Substitutions in a nanobody against LSm6

The target is U6 snRNA-associated Sm-like protein LSm6 from Euacanthomorphacea.

Target sequence: MSLRKQTPSDFLKQIIGRPVVVKLNSGVDYRGVLACLDGYMNIAIEQTEEYVNGQLKNKYGDAFLRGNNVLYISTQKRKV

Starting nanobody, numbered sequentially along the chain: QVKLQESGGGLVQPGESLTLSCAVSVRLSTIYIAGWYRQAPGKQREMVASIDDDGRITYLDSVKGRFTVSRDNTKNTVKLQMNSLKPEDTAIYYCNAFHLSGGVISNYWGQGTQVTVSS

The two are predicted to dock like this:
Amino acid sequence: MSLRKQTPSDFLKQIIGRPVVVKLNSGVDYRGVLACLDGYMNIAIEQTEEYVNGQLKNKYGDAFLRGNNVLYISTQKRKV
Amino acid sequence: QVKLQESGGGLVQPGESLTLSCAVSVRLSTIYIAGWYRQAPGKQREMVASIDDDGRITYLDSVKGRFTVSRDNTKNTVKLQMNSLKPEDTAIYYCNAFHLSGGVISNYWGQGTQVTVSS
């Protein structure tokens, strides 16, 4: 069923399993597949890559990010 | 561009109550999750209570049963009712919200409001 208006929770449910960029307050980007998000806004990401100043710095399998450190979450690959 | 404005902080005696209110400059229907964090001097900021757009609520263990978070979509406010306050609850309380716009969920913070519970 397709609704034209989506709640923010509907949006998040639809992007589970899809590539996301999570930017932290520190300016670091984490790119990976969104696995889950909890009520503390903690974010689990799979196949995770860490970018600093547009440069790949580390690769992780699974990563767990604290929500209070998150600046934004986006599905767009071009945002670093 | 989302603005969050806290009110209701102050100085109280142990056992008393306060209601914190957070005015949100956008419709709450665009807010995924909102709530309250607090930070005491020399301590890390900690999540106190959150409520999402489905009504799911999460509390810090030490405030369960004493604090109640709610959101009023009509008034565009998020509230924290704090009962049975203790000196350990003394902190700056920050309103926090994650806003969905244009396929991006962005995190916003208020300025904070001081709550002091005298010892």
């Amino acid at each position: 069923m397709s609704l034209r208006k989506q709640t923010p929770s509907d949006f998040l449910k639809q992007i589970i399993g899809r590539p996301v960029v999570v930017k932290l307050n520190s300016g670091v980007d984490y790119r990976g597949v969104l696995a889950c998000l909890d009520g503390y806004m903690n974010i689990a990401i799979e196949q995770t890559e860490e970018y600093v100043n547009g440069q790949l710095k580390n690769k992780y399998g699974d990563a767990f990010l604290r929500g209070n450190n998150v600046l934004y979450i986006s599905t767009q690959k071009r945002k670093v | 561009q989302v603005k969050l404005q806290e009110s209701g902080g102050g100085l109280v005696q142990p056992g008393e109550s306060l209601t914190l209110s957070c005015a949100v400059s956008v419709r709450l229907s665009t807010i995924y999750i909102a709530g309250w964090y607090r930070q005491a001097p020399g301590k890390q900021r900690e999540m106190v209570a959150s409520i999402d757009d489905d009504g799911r609520i999460t509390y810090l263990d030490s405030v369960k049963g004493r604090f109640t978070v709610s959101r009023d979509n009509t008034k565009n406010t998020v509230k924290l009712q704090m009962n049975s306050l203790k000196p350990e609850d003394t902190a700056i309380y920050y309103c926090n919200a994650f806003h969905l716009s244009g396929g991006v969920i962005s995190n916003y913070w208020g300025q904070g409001t001081q709550v002091t519970v005298s010892s």

Every structure and binding outcome here is a computed prediction, with no laboratory measurement behind it.

Q: In the starting baseline, the binder's CDR3 residue Leu100 rests against target Pro8 and Phe11. What does L100G do?

A: Predicted affinity decreases sharply. Gly100 keeps no steady contact, and binder Val104 also loses target Ser74. Removing the side chain probably uncovers a hydrophobic patch on the target helix and may loosen the loop.

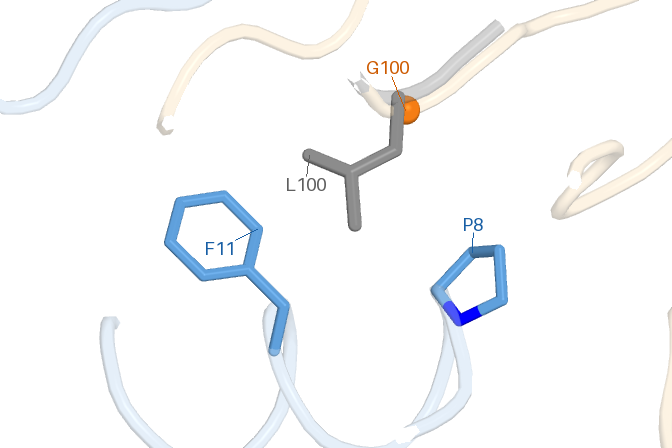
L100G beside target Pro8 and Phe11, with the old side chain gray, the new one orange and target residues blue. Throughout, dashed lines are the polar contacts of just the one model drawn; the text goes by what most predictions agree on, which may be fewer bonds.

Q: Binder Arg56 in CDR2 has no steady target contact, while Ser106 in CDR3 grazes target Leu71 and Tyr72. How does R56I+S106L fare?

A: The calculation strongly disfavors it. Leu106 packs against Tyr72, and Ile56 remains out of contact. The contacts do not explain the loss, and either substitution could be responsible.

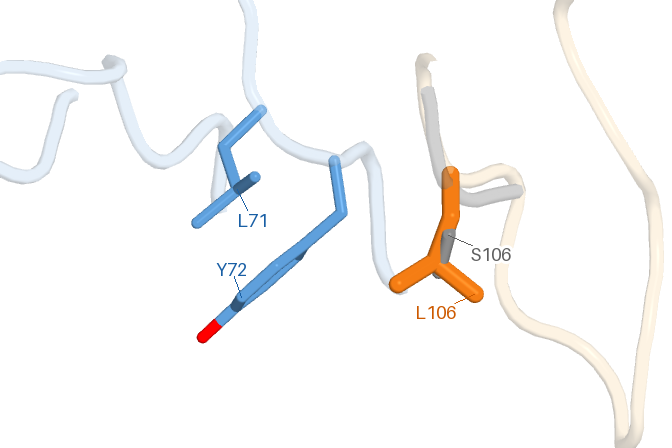
S106L with target Leu71 and Tyr72.

Q: Binder Leu100 covers target Pro8 and Phe11, and nearby Gly103 only brushes target Phe11, Ile73, Ser74 and Thr75. What about L100R+G103R?

A: Predicted affinity is essentially unchanged, so the baseline stays. Arg100 retains the Pro8 and Phe11 packing, plausibly through its aliphatic stem, and hydrogen-bonds to target Gln6. Arg103 hydrogen-bonds to Ser74 and the Thr75 backbone but lies against target Lys77. Repulsion between these positive charges may offset the new bonds.

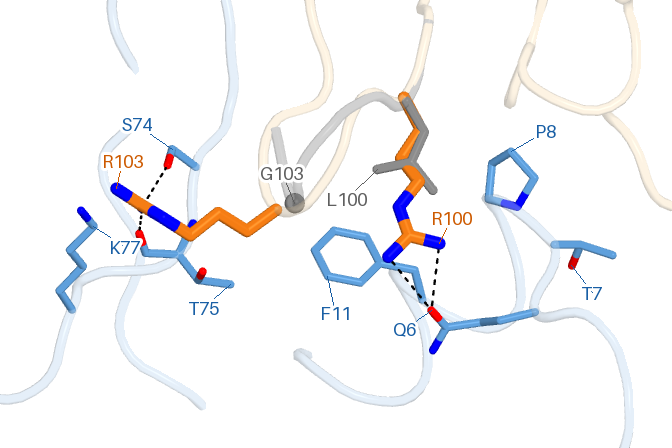
L100R+G103R with target Gln6, Pro8, Phe11, Ser74, Thr75 and Lys77.

Q: Asp53 in the binder's CDR2 packs against target Pro8 and Ser9, hydrogen-bonding to the serine's backbone and side chain. What follows from D53N?

A: The predicted effect is positive, and this mutant becomes the baseline. Asn53 makes the same contacts, while binder Ile105 loses its packing on target Leu12. The similarly sized amide evidently preserves the bonding geometry, but the contacts offer no reason for the gain.

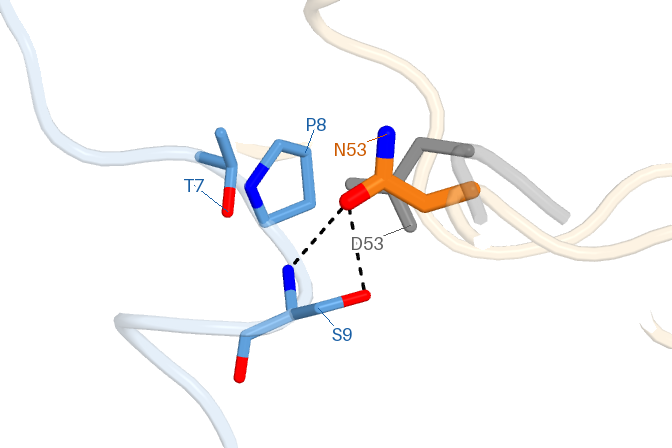
D53N with target Thr7, Pro8 and Ser9.

Q: The binder's CDR1 residue Tyr32 lies against target Pro8, Ser9, Leu12 and Leu37. Does Y32M change anything?

A: The calculation is about neutral, and the baseline is kept. Met32 gives up Ser9 but holds the rest. A flexible hydrophobic chain seems able to stand in for the ring on this largely nonpolar surface.

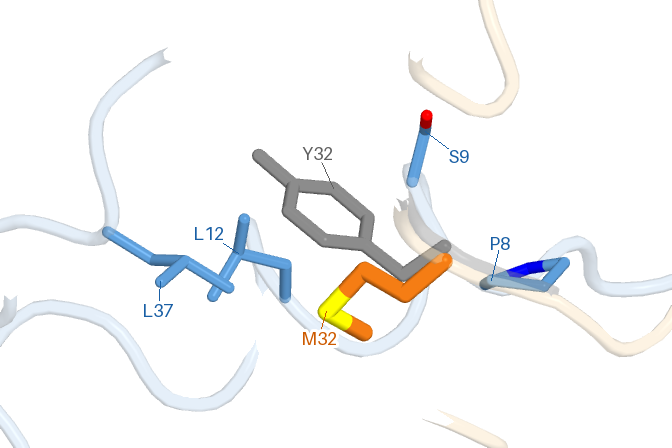
Y32M with target Pro8, Ser9, Leu12 and Leu37.

Q: Val104 in the binder's CDR3 sits on target strand residues Tyr72 and Ser74. What is the effect of V104F?

A: It is predicted to weaken binding greatly. Phe104 touches the same residues, while binder Asn53 loses its hydrogen bond to the target Ser9 backbone. The bulky ring may shift the binder's seating, and valine is also well suited to an extended backbone.

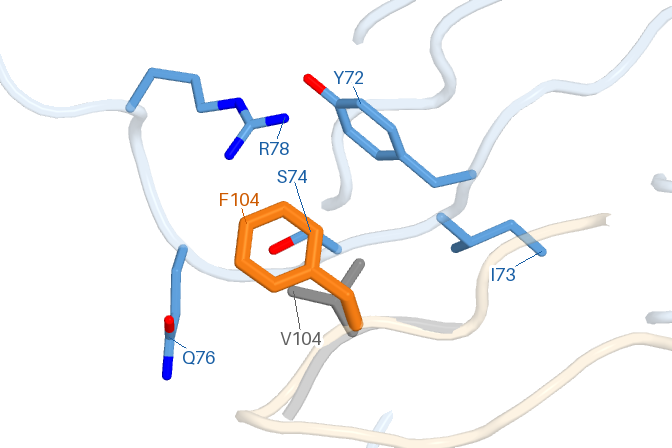
V104F with target Tyr72, Ile73, Ser74, Gln76 and Arg78.

Q: Binder Ala34 in CDR1 barely reaches target Met41, and Leu100 packs on target Pro8 and Phe11. How does A34V+L100F compare?

A: Predicted affinity falls steeply. Val34 has no steady contact, whereas Phe100 extends its packing to target Gln6 and Thr7. Binder Asn53 loses its packing on target Ser9 and its bond to that backbone. Added bulk may displace the helix tip, though this mutant cannot apportion the blame.

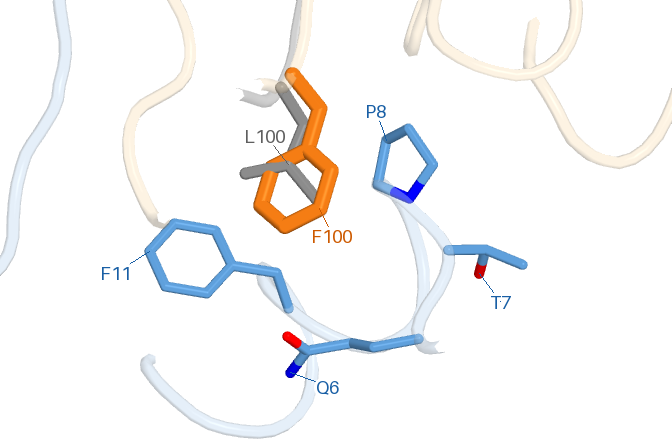
L100F with target Gln6, Thr7, Pro8 and Phe11.

Q: Binder Ile57 in CDR2 makes no steady contact, while Phe98 in CDR3 presses on target Met41 and Val70. What happens with I57T+F98R?

A: The predicted effect is strongly negative. No reliable bound arrangement emerges, so new contacts cannot be assigned. Putting a charge against a hydrophobic patch is the likelier cause, but I57T may contribute.

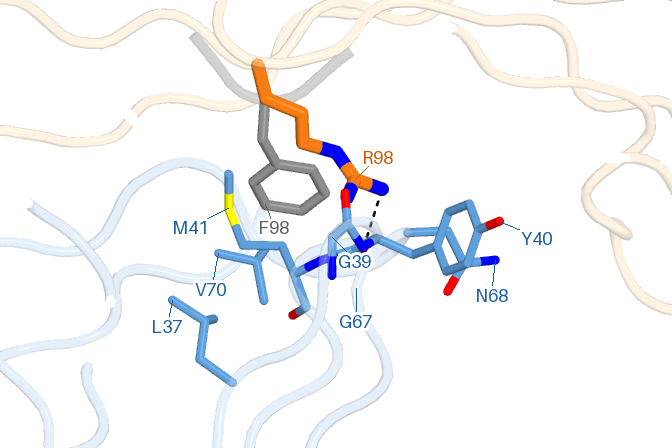
F98R with nearby target residues, including Tyr40, Met41, Asn68 and Val70.

Q: Ile31 in the binder's CDR1 just skims target Pro8. Does I31L matter?

A: Predicted affinity decreases. Leu31 skims Pro8 in the same way, leaving the result unexplained by contacts. Moving the side-chain branch might alter how CDR1 is supported.

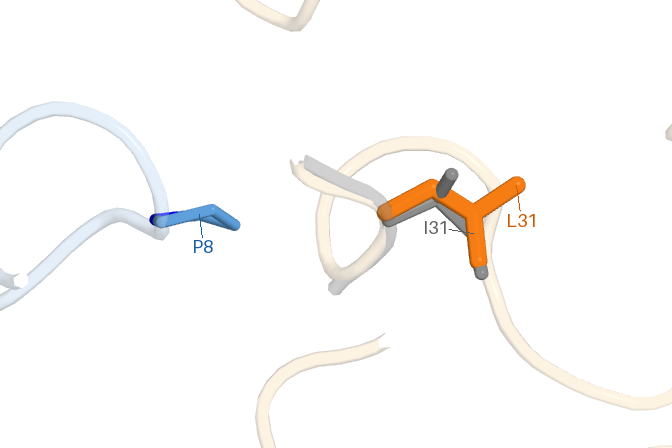
I31L with target Pro8.

Q: In CDR3, binder Ile105 packs on target Phe11 and pairs backbones with target Ile73. Binder Asn107 packs on and pairs backbones with target Leu71, and also hydrogen-bonds to the target Gly67 and Val70 backbones. What does I105V+N107K do?

A: This mutant is heavily disfavored by the calculation, and its placement on the target is uncertain. Valine offers less hydrophobic reach, and lysine lacks the short amide that can bridge backbone groups. Either could unsettle the strand pairing.

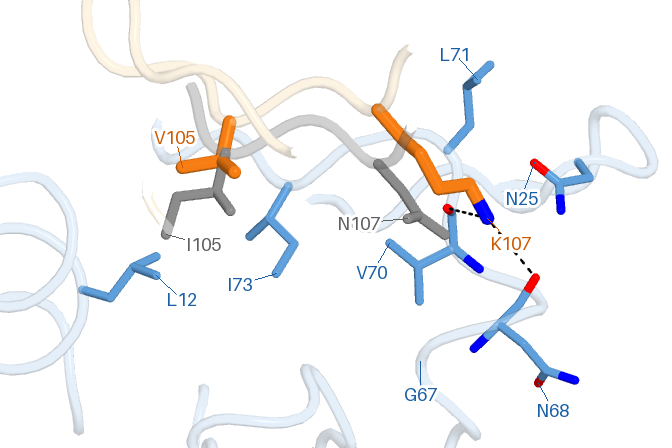
I105V+N107K with nearby target residues, including Leu12, Gly67, Val70, Leu71 and Ile73.

Q: Binder Ala34 lies at the fringe of target Met41. What does A34V do alone?

A: It is predicted to weaken binding. Val34 still hardly touches Met41, so its branched side chain may instead crowd the binder's own structure. The loss is smaller than for A34V+L100F, suggesting that Phe100 added a cost there.

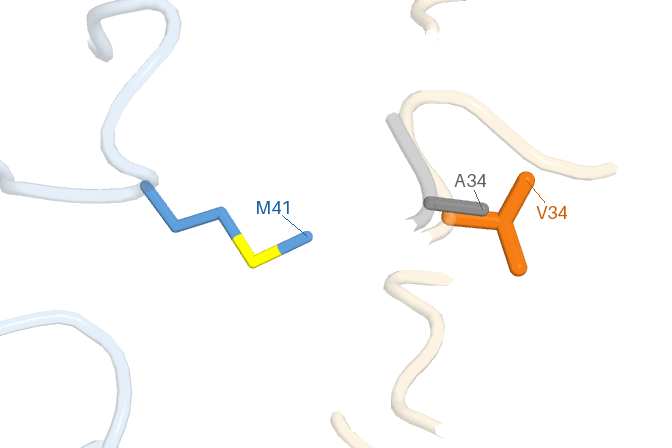
A34V with target Met41.

Q: Binder Tyr32 contacts target Pro8, Ser9, Leu12 and Leu37, and Ala34 grazes target Met41. How is Y32M+A34S received?

A: Predicted affinity increases, and both substitutions enter the baseline. Met32 keeps Pro8, Leu12 and Leu37, and Ser34 still only grazes Met41. Binder Asn53 loses its bond to the target Ser9 side chain, and Asn107 its packing on target Leu71. Since Y32M alone is neutral, the gain points to A34S, at least alongside Met32. A small hydroxyl might help organize the binder locally, but the contacts do not show how.

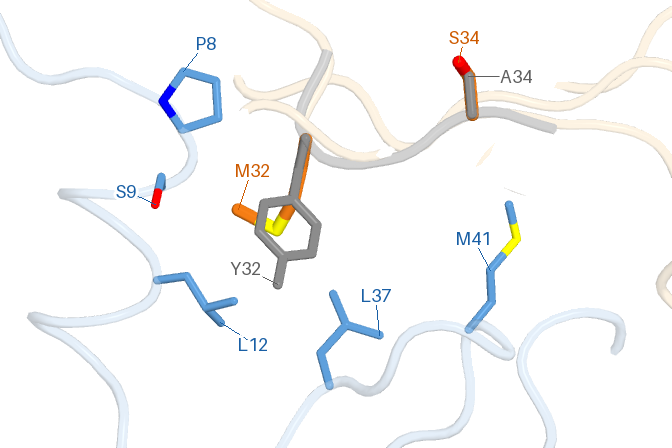
Y32M+A34S with target Pro8, Ser9, Leu12, Leu37 and Met41.

Q: Binder Thr30 in CDR1 lightly touches target Pro8, and Ser50 in CDR2 hydrogen-bonds to the target Gly39 backbone. What comes of T30I+S50N?

A: A large drop in affinity is predicted. Ile30 and Asn50 keep those contacts, and binder Asn107 regains target Leu71. However, binder framework residue Tyr37 leaves target Met41, and Asn53 loses its packing and backbone bond at target Ser9. The larger Asn50 may push the surfaces apart, although T30I cannot be excluded.

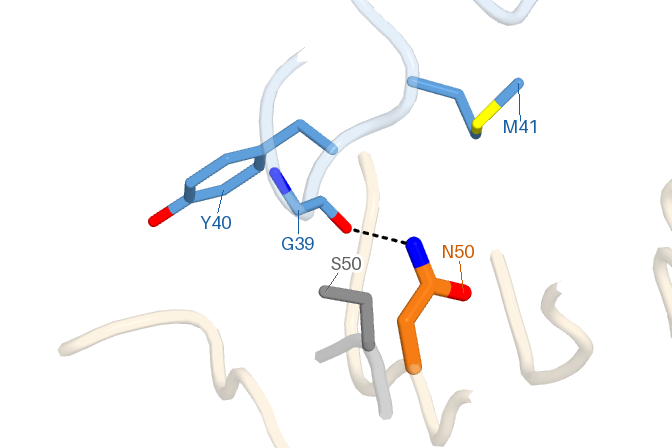
S50N with target Gly39, Tyr40 and Met41.

Q: Binder Ser50 bonds to the target Gly39 backbone, while Asn53 packs on target Pro8 and Ser9 and bonds to the Ser9 backbone. What about S50L+N53E?

A: The calculation goes strongly against it. Leu50 packs on target Tyr40 but cannot make the Gly39 bond. Glu53 keeps the earlier contacts and adds a hydrogen bond to target Thr7. Binder Asn107 regains target Leu71, but binder Tyr37, Asp54 and Thr58 lose contacts with target Met41, Ser9 and Gly39, respectively. Either longer side chain could be prying CDR2 out of place.

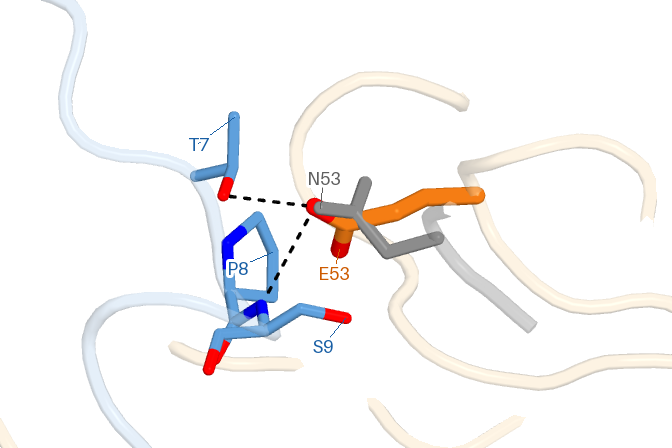
N53E with target Thr7, Pro8 and Ser9.

Q: Binder Met32 covers target Pro8, Leu12 and Leu37, and Asn53 holds target Pro8 and Ser9, with a bond to the serine backbone. What is the result of M32L+N53D?

A: The mutant is favored by the calculation and becomes the baseline. Leu32 trades Leu37 for Ser9. Asp53 keeps the existing contacts and restores the bond to the Ser9 side chain, while binder Asp54 loses its bond to that residue. Leucine may fit the helix more snugly, and aspartate suits a helix's amino end, but neither is isolated here. Since D53N was favored earlier, the preference at 53 may depend on its neighbors.

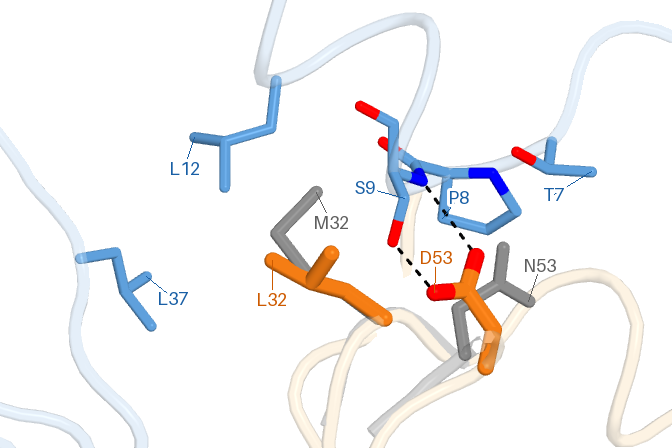
M32L+N53D with target Thr7, Pro8, Ser9, Leu12 and Leu37.

Q: Binder Asp53 packs on target Pro8 and Ser9 and hydrogen-bonds to the serine's backbone and hydroxyl. How does D53I fare?

A: Predicted affinity decreases greatly. Ile53 has no steady contact. Binder Leu32 loses target Ser9 and Leu100 loses target Pro8, though Asn107 regains target Leu71. Without a hydrogen-bond acceptor here, the helix tip appears to lose its anchor.

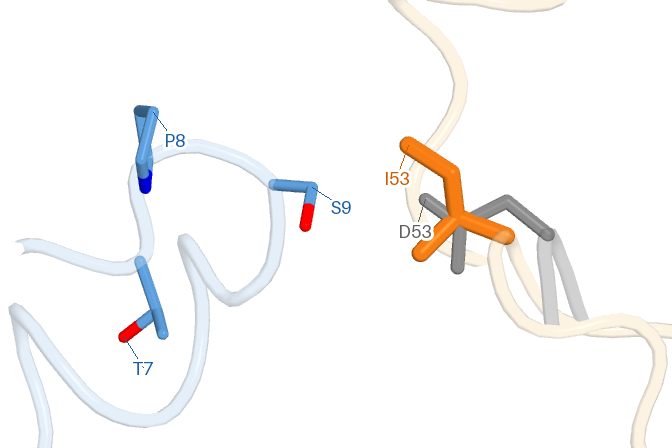
D53I with target Thr7, Pro8 and Ser9.

Q: Binder Leu32 rests on target Pro8, Ser9 and Leu12, and Ser50 bonds to the target Gly39 backbone. What does L32Y+S50Y do?

A: The predicted effect is negative and large. Tyr32 additionally reaches target Met41, but Tyr50 merely brushes Gly39 without the bond. Binder Ile33 loses Gly39, and binder Tyr37 and Asn96 lose Met41, despite Ile105 and Asn107 regaining target Leu12 and Leu71. Tyrosine served at 32 in earlier baselines, so crowding at 50 is the stronger suspect.

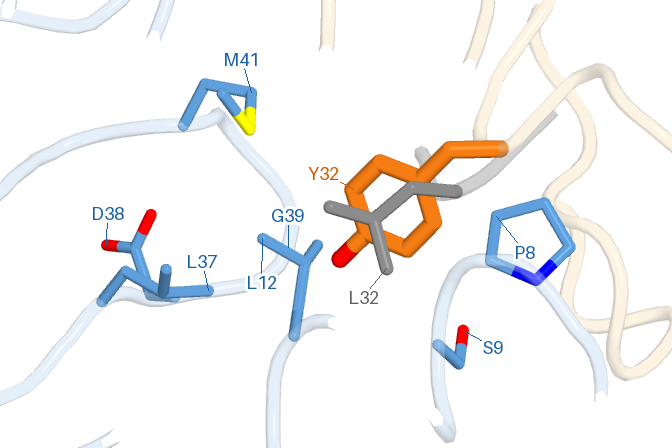
L32Y with target Pro8, Ser9, Leu12, Leu37 and Met41.

The best design overall is the M32L+N53D mutant. It differs from the start by Y32L+A34S, with position 53 back at aspartate. Its predicted binding is far stronger than the start's, and its interface is modelled with confidence.

Final sequence: QVKLQESGGGLVQPGESLTLSCAVSVRLSTILISGWYRQAPGKQREMVASIDDDGRITYLDSVKGRFTVSRDNTKNTVKLQMNSLKPEDTAIYYCNAFHLSGGVISNYWGQGTQVTVSS

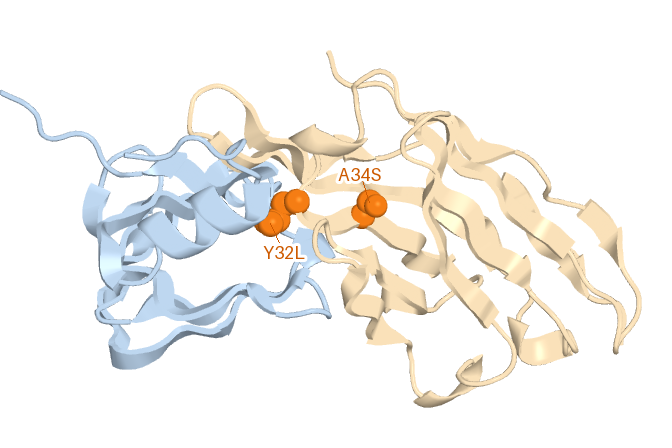
The final complex, with the target pale blue, the binder pale orange and side chains that differ from the start as orange spheres.

At the target helix bearing Pro8, Ser9, Phe11 and Leu12, the predictions favor hydrophobic cover from binder Leu32 and Leu100, with a short hydrogen-bond acceptor, Asp or Asn, at 53. Around target Gly39, Tyr40 and Met41, they favor small Ser50 bonding to the backbone, amid packing from binder Ile33, Tyr37, Met47 and Thr58, whose own substitution is untested. Binder Phe98 covers target Met41 and Val70, and serine is preferred at the marginal position 34. Along the target strand from Leu71 to Ser74, they favor keeping compact Val104 and the backbone pairing of Ile105 and Asn107.

The calculations argue against glycine at binder position 100, isoleucine at 53, leucine at 31, valine at 34 and phenylalanine at 104. Evidence from combined substitutions also cautions against enlarging 50 or putting a positive charge at 98 or 107. Added contacts alone do not raise predicted affinity: the favored designs use modest side chains that keep the helix, loop and strand of the target engaged together.